Q: The target is a DUF2237 domain-containing protein from Acinetobacter.

Target sequence: MSIHPDPKINKSNVFHEPLASCCFDPITGYFRNGFCHTTPSDLGQHTACALMSAEFLNFSQKIGNDLITPVPEIGFNGLQPGDYWCICVTRWVEAYEAGVAPQLKLSACHYSMLSYVPMDILLDYAV

Starting binder: RSLYSKKAYEYAKQAIKEFRRDFKKAKSEAEKEAAKARLREVLEELQQKGLYLDAFDQAIQQLLEKA

Computed backbone of the complex, before any changes:
Amino acid sequence: MSIHPDPKINKSNVFHEPLASCCFDPITGYFRNGFCHTTPSDLGQHTACALMSAEFLNFSQKIGNDLITPVPEIGFNGLQPGDYWCICVTRWVEAYEAGVAPQLKLSACHYSMLSYVPMDILLDYAV
Amino acid sequence: RSLYSKKAYEYAKQAIKEFRRDFKKAKSEAEKEAAKARLREVLEELQQKGLYLDAFDQAIQQLLEKA
Repeated sequence: MSIHPDPKINKSNVFHEPLASCCFDPITGYFRNGFCHTTPSDLGQHTACALMSAEFLNFSQKIGNDLITPVPEIGFNGLQPGDYWCICVTRWVEAYEAGVAPQLKLSACHYSMLSYVPMDILLDYAV
Repeated sequence: RSLYSKKAYEYAKQAIKEFRRDFKKAKSEAEKEAAKARLREVLEELQQKGLYLDAFDQAIQQLLEKA
């Protein structure tokens, strides 16, 4: 179910410019194409290109969104500080409310993040 | 809270294992679609409860599309 009727994965970032790639190694994105693209079927809205920190990774593991432990069955090798990953926008908000939100590569964050987080907050987390 | 998310993590992991087994042994398109539907239901259930799993959600979607 790659692309739906007006399926274009919207290709604009939070600046309303062309969406930059998030990361190819490790390869990330809802479509595993290195971009934080989304569709209506992406209920989690994997739109935040987040720079992993030890603090966020430990917090995320503690609350049950484990990004550290490898899961070989699905080819997930685990993330380390310094890796980028397209994470669910609400998981970013959760971390922000807990004071541990990771920094963001804003040029690679899908514009729909703005429905959840005002731009002035996003700018405070820009890498 | 974190206990429910940890249970969701293991539930999703188990659902993926069951999907891979069921899909591999499926002998018809109907059986393959049934296996996909069961995995999709698990993913939807977790996401509707706000239990997003950033390691799994991307991979489950890929499994459903590739299969």

A: All structures and outcomes here are computed predictions, with no experimental check.

Q: What does L to V at position 53, in a binder loop, do?

A: It is predicted to impair binding. L53 only grazes the target's G64, N65 and R91, yet with valine no reliable bound structure emerges. Branching close to the backbone may not suit this loop. The starting binder remains the template.

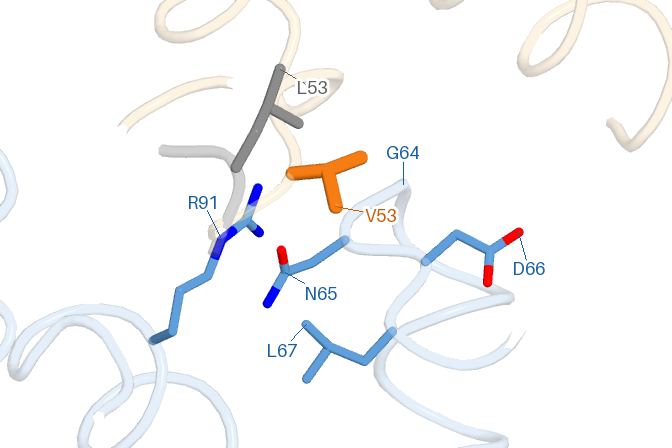
L to V at position 53 near the target's G64, N65 and R91, with the old side chain gray, the new one orange and target residues blue. Each close-up shows one of several predicted models, with close polar atoms joined by dashes; some don't hold up in repeat predictions, and the text doesn't count them.

Q: What about Q to P at position 61 and Q to W at position 62, in helix 3?

A: Predicted affinity is higher, and this mutant becomes the template. Proline gives up a hydrogen bond to the target's Y30 but still rests against it. Tryptophan keeps the contact with the target's R32, where a broad aromatic ring could suit the flat, charged group. Either mutation may be responsible.

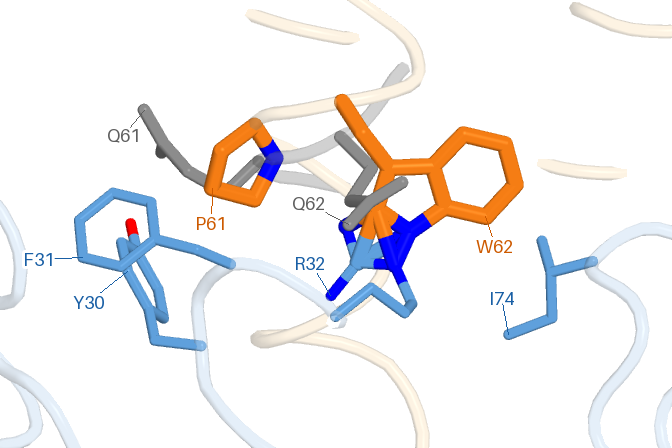
Q to P at position 61 and Q to W at position 62, with the target's Y30, F31 and R32.

Q: And I to A at position 16, in helix 1?

A: This is predicted to be beneficial, so it is carried forward. Isoleucine lies against the target's I74, whereas alanine hardly reaches E73 or I74. Less contact does not explain a gain, though the smaller side chain may relieve crowding.

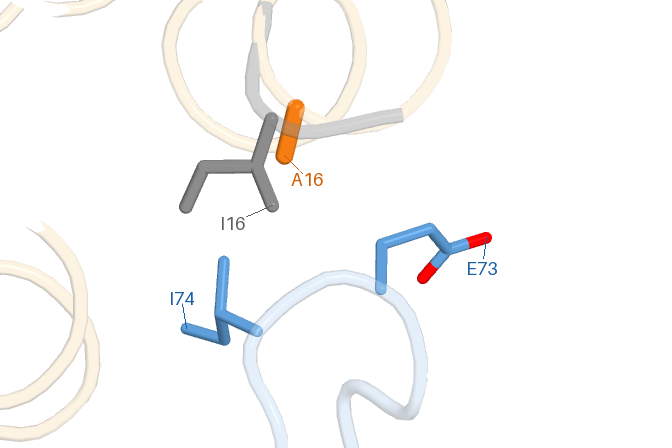
I to A at position 16, with the target's E73 and I74.

Q: How does L to Y at position 53 fare?

A: Predicted affinity is much lower. Tyrosine presses on the target's G64, while the binder's S5 and K6 lose their packing there and S5 trades its hydrogen bond to the target's R91 for one to the I63 backbone. The ring may displace helix 1. Leucine stays.

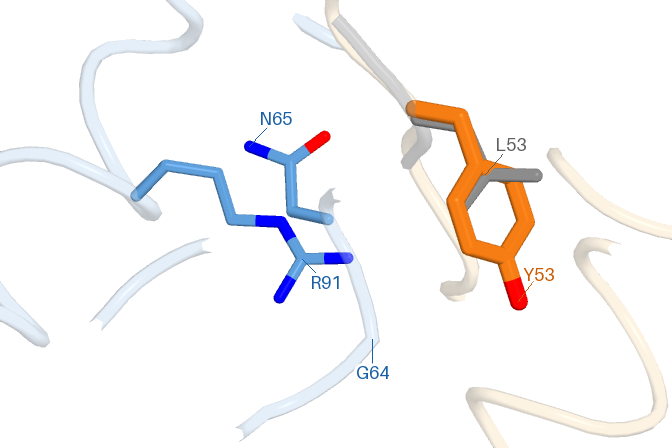
L to Y at position 53, with the target's G64, N65 and R91.

Q: Suppose we combine S to N at position 5, R to V at position 20 and D to G at position 57?

A: Together they are predicted to improve binding, and all enter the template. In helix 1, N5 keeps serine's contacts and adds a hydrogen bond to the target's I63 backbone, while V20 still touches the target's E73 without arginine's hydrogen bond. In helix 3, G57 largely lets go of the target's H46. Some hydrogen bonds elsewhere disappear, but the binder's Q58, I60 and W62 gain contacts with the target's R32, I74 and F31, respectively. No single mutation can be credited.

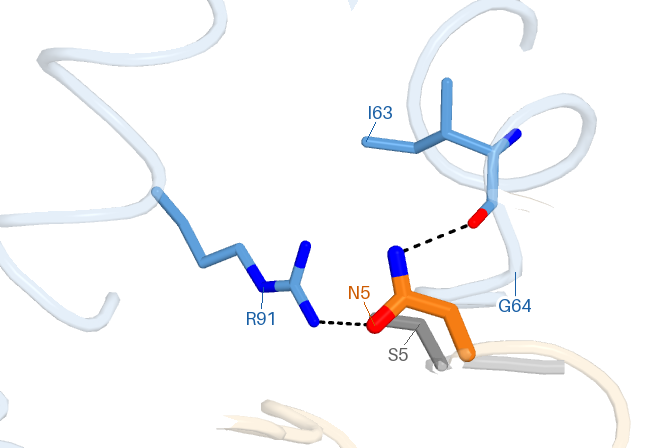
S to N at position 5, with the target's I63, G64 and R91.

Q: What about Y to K at position 52, P to L at position 61 and L to I at position 63?

A: The set is predicted to be strongly deleterious and is dropped. The binder's Y52, P61 and L63 normally rest on the target's G44 and C88, Y30, and I74, respectively, but this mutant has no dependable placement. Lysine near the target's positive R91 is one possible cause.

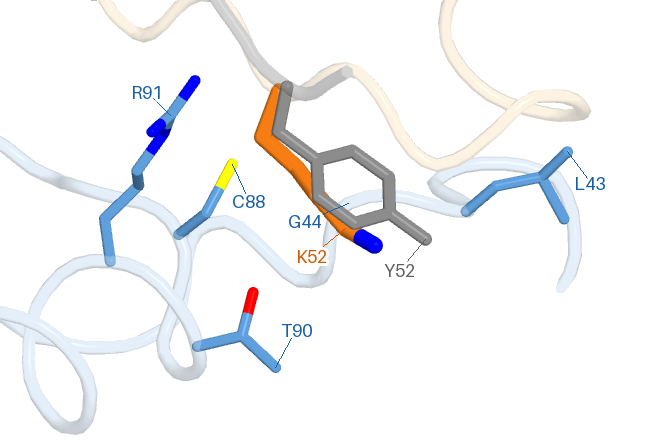
Y to K at position 52, with the target's G44, C88 and R91.

Q: And F to Q at position 56 with Q to A at position 58, both in helix 3?

A: Predicted affinity is far lower, so the template stands. F56 covers the target's hydrophobic V71 and I74, and Q58 hydrogen-bonds to the target's R32 and the backbone of G29 and C86. Glutamine is a poor match for the oily patch and alanine cannot make those bonds, which may be why the predicted complex becomes uncertain.

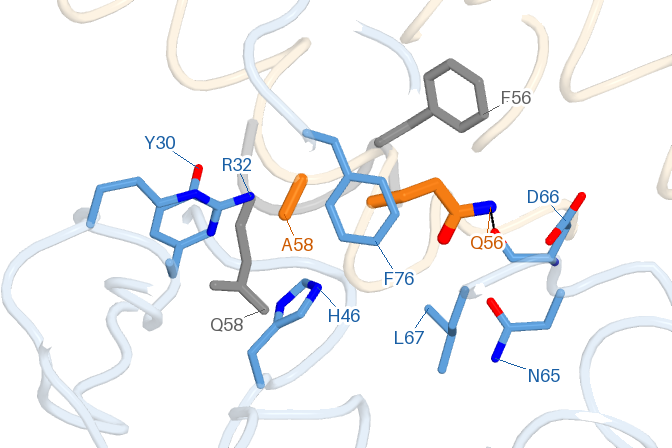
F to Q at position 56 and Q to A at position 58, with the target's Y30, R32, H46 and F76.

Q: What happens with L to Q at position 53 and Q to T at position 58?

A: They are predicted to impair binding severely and are discarded. Q53 makes only glancing contact, as leucine does. T58 still touches the target's Y30 and H46 but loses glutamine's hydrogen bonds, probably because it is too short. Either mutation could contribute.

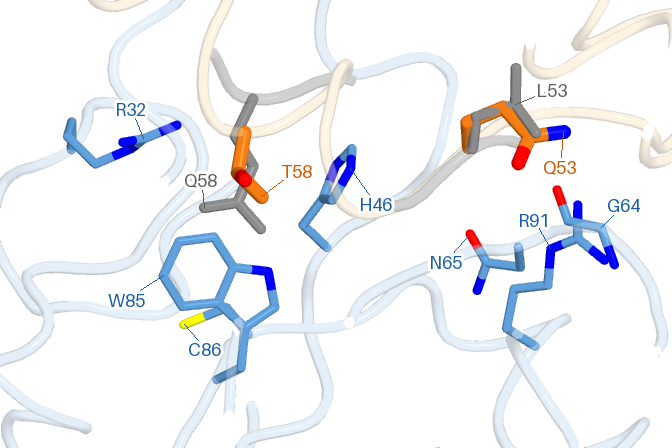
L to Q at position 53 and Q to T at position 58, with the target's R32, H46, G64 and C86.

Q: How about A to V at position 16, K to I at position 17 and Q to N at position 47?

A: Predicted affinity is much lower, and none is kept. V16 reaches the target's I74, while the binder's I60 and L63 lose it and V20 leaves the target's E73. That fits crowding at position 16, without isolating it. I17 still touches the target's acidic E73 but lacks lysine's complementary charge, and N47, in helix 2, stays on the target's L43.

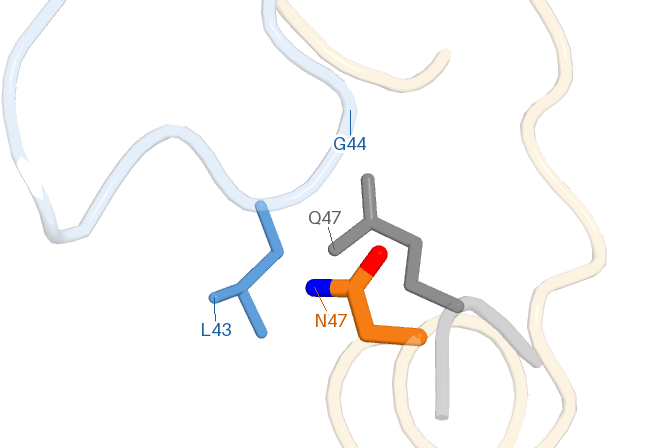
Q to N at position 47, with the target's L43 and G44.

Q: And Y to F at position 52 with D to E at position 54, both in the loop?

A: This pair is predicted to be highly deleterious, leaving the template unchanged. F52 keeps tyrosine's contacts and adds the target's L43. D54 nestles among the target's N65, L67, I87 and C88, and the longer glutamate loses its side-chain hydrogen bond to N65. That suggests a site sized for aspartate, although F52 may share the blame.

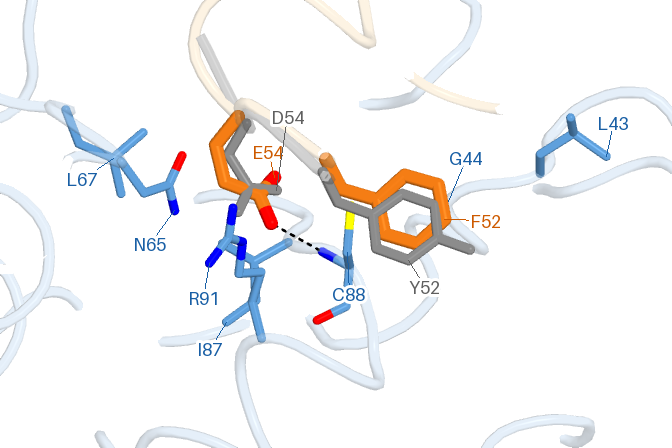
Y to F at position 52 and D to E at position 54, with the target's L43, N65, C88 and R91.

Q: What do S to V at position 2 and I to F at position 60 do?

A: They are predicted to impair binding greatly and are set aside. V2 meets the target's I63, as serine does. F60 keeps the target's I74 and extends to R32, while the binder's W62 loses the target's F31. The ring may disturb the seating of helix 3, but the cause is unresolved.

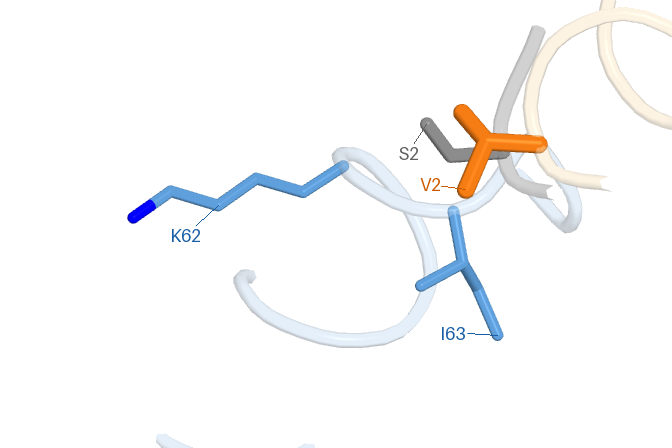
S to V at position 2, with the target's K62 and I63.

Q: What about A to G at position 59, in helix 3?

A: Predicted affinity is far lower, so alanine stays. Its methyl group sits against the target's I74. Glycine instead forms a backbone hydrogen bond with the target's Y30, and the binder's I60 and W62 lose the target's I74 and F31. The methyl probably helps position the helix, which glycine also makes more flexible.

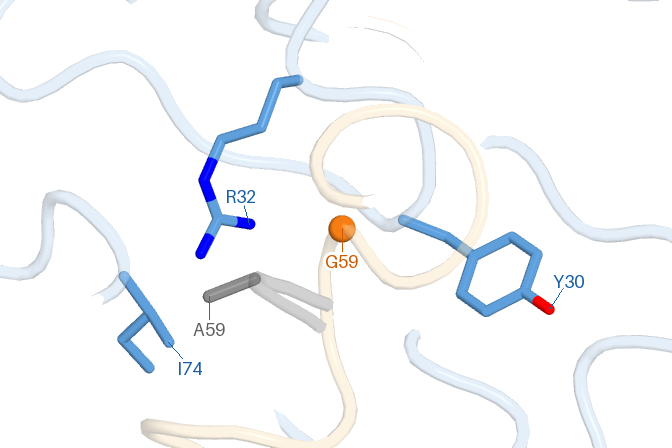
A to G at position 59, with the target's Y30, R32 and I74.

Q: And Y to L at position 52 with F to L at position 56?

A: The predicted effect is strongly deleterious, and both are dropped. L52 keeps the target's G44 and the backbone hydrogen bond to R91 but loses C88. L56 loses the target's V71 and scarcely reaches I74. Leucine seems to cover these surfaces less well than a ring.

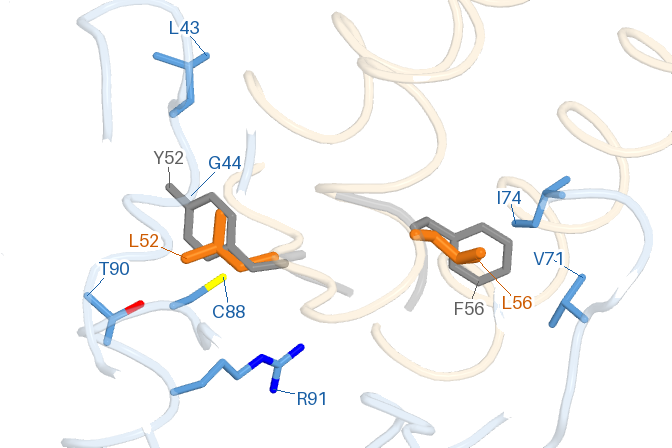
Y to L at position 52 and F to L at position 56, with the target's G44, V71, I74 and C88.

Q: How do L to I at position 51 and Y to H at position 52 fare?

A: Predicted affinity is higher, making this the template. I51, like leucine, just brushes the target's R91. Histidine's flat ring preserves tyrosine's packing on the target's G44 and C88, and the backbone bond to R91 remains. These unchanged contacts leave the gain unexplained.

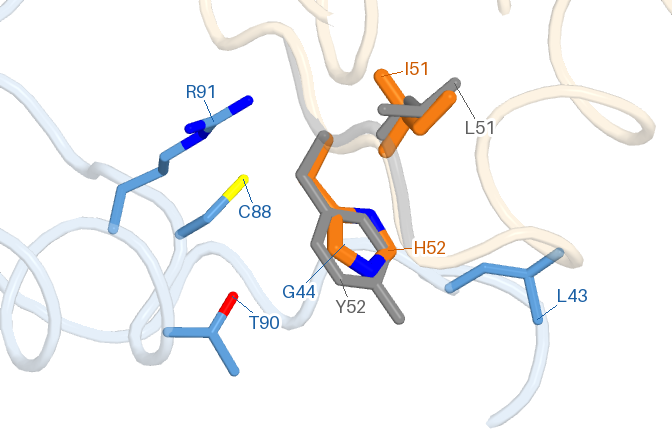
L to I at position 51 and Y to H at position 52, with the target's G44, C88 and R91.

Q: What does A to G at position 59 do in this template?

A: It is again predicted to impair binding sharply and is not kept. Packing on the target's I74 gives way to the backbone bond with Y30, while the binder's Q58 loses its bond to the target's R32 and W62 loses F31. That new bond appears to be a poor substitute for the methyl.

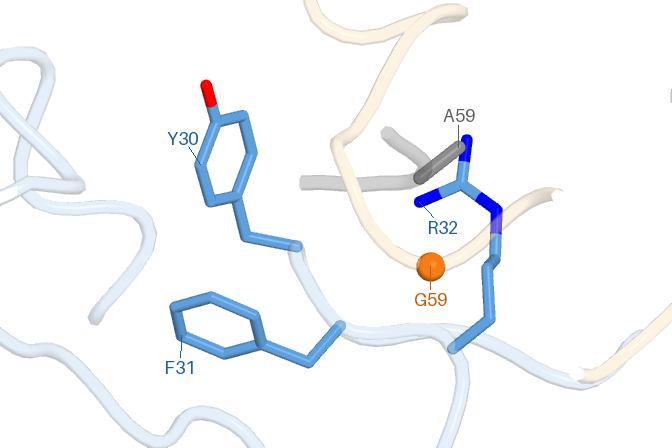
A to G at position 59, with the old binder laid onto the new pose beside the target's Y30, F31 and R32.

Q: And R to N at position 1 with Y to R at position 4, at the binder's N-terminal end?

A: They are predicted to be beneficial and join the template. Neither position touches the target consistently, before or after, so contacts offer no explanation. An effect on the start of helix 1 is possible.

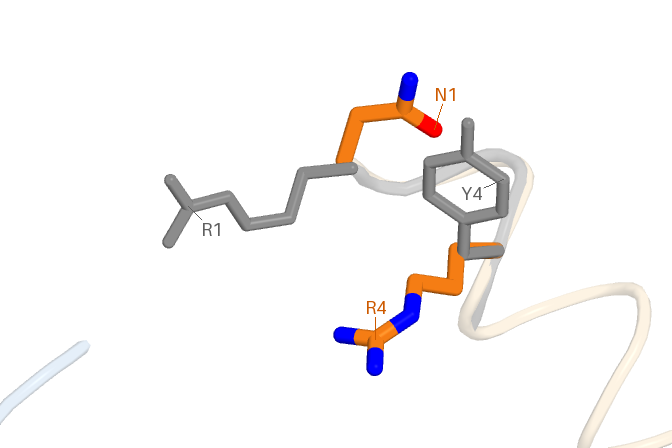
R to N at position 1 and Y to R at position 4, with no target residue close enough to draw.

Q: What about D to E at position 54, Q to Y at position 58 and I to L at position 60?

A: Predicted affinity is much lower, and the template stands. E54 again lacks the side-chain bond to the target's N65. Y58 leans on the target's R32 but forfeits glutamine's hydrogen bonds, and the binder's L60 and A59 both lose the target's I74. Any of these losses could matter.

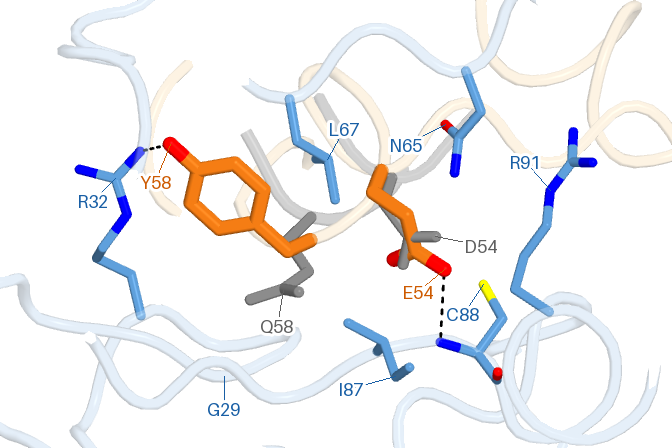
D to E at position 54 and Q to Y at position 58, with the target's G29, R32, N65 and C88.

Q: Which design is best overall?

A: The template carrying N1 and R4, with far higher predicted affinity than the start and a confidently modelled interface: NSLRNKKAYEYAKQAAKEFVRDFKKAKSEAEKEAAKARLREVLEELQQKGIHLDAFGQAIPWLLEKA

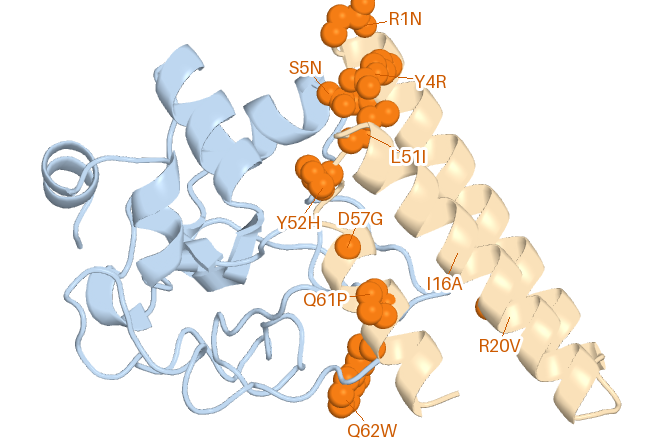
The final complex, with the target pale blue, the binder pale orange and side chains that differ from the start as orange spheres.

Q: What does this target want from a binder?

A: The predictions favor an interface centered on the binder's loop and helix 3. Short, acidic D54 bonds to the target's N65 and C88, and the long amide of Q58 reaches the target's G29, C86 and R32. The binder's F56, A59, I60 and L63 give hydrophobic cover to the target's I74, while P61 and W62 meet its Y30, F31 and R32. Histidine suits position 52, though it appears only alongside I51. In helix 1, the predictions favor a small residue at position 16 and, within a combined mutant, a hydrogen-bonding asparagine at position 5.

The clearest things to avoid are glycine at position 59 and valine or tyrosine in place of L53. Combined mutants also argue, less directly, against lengthening D54, replacing Q58 or removing the ring at position 56.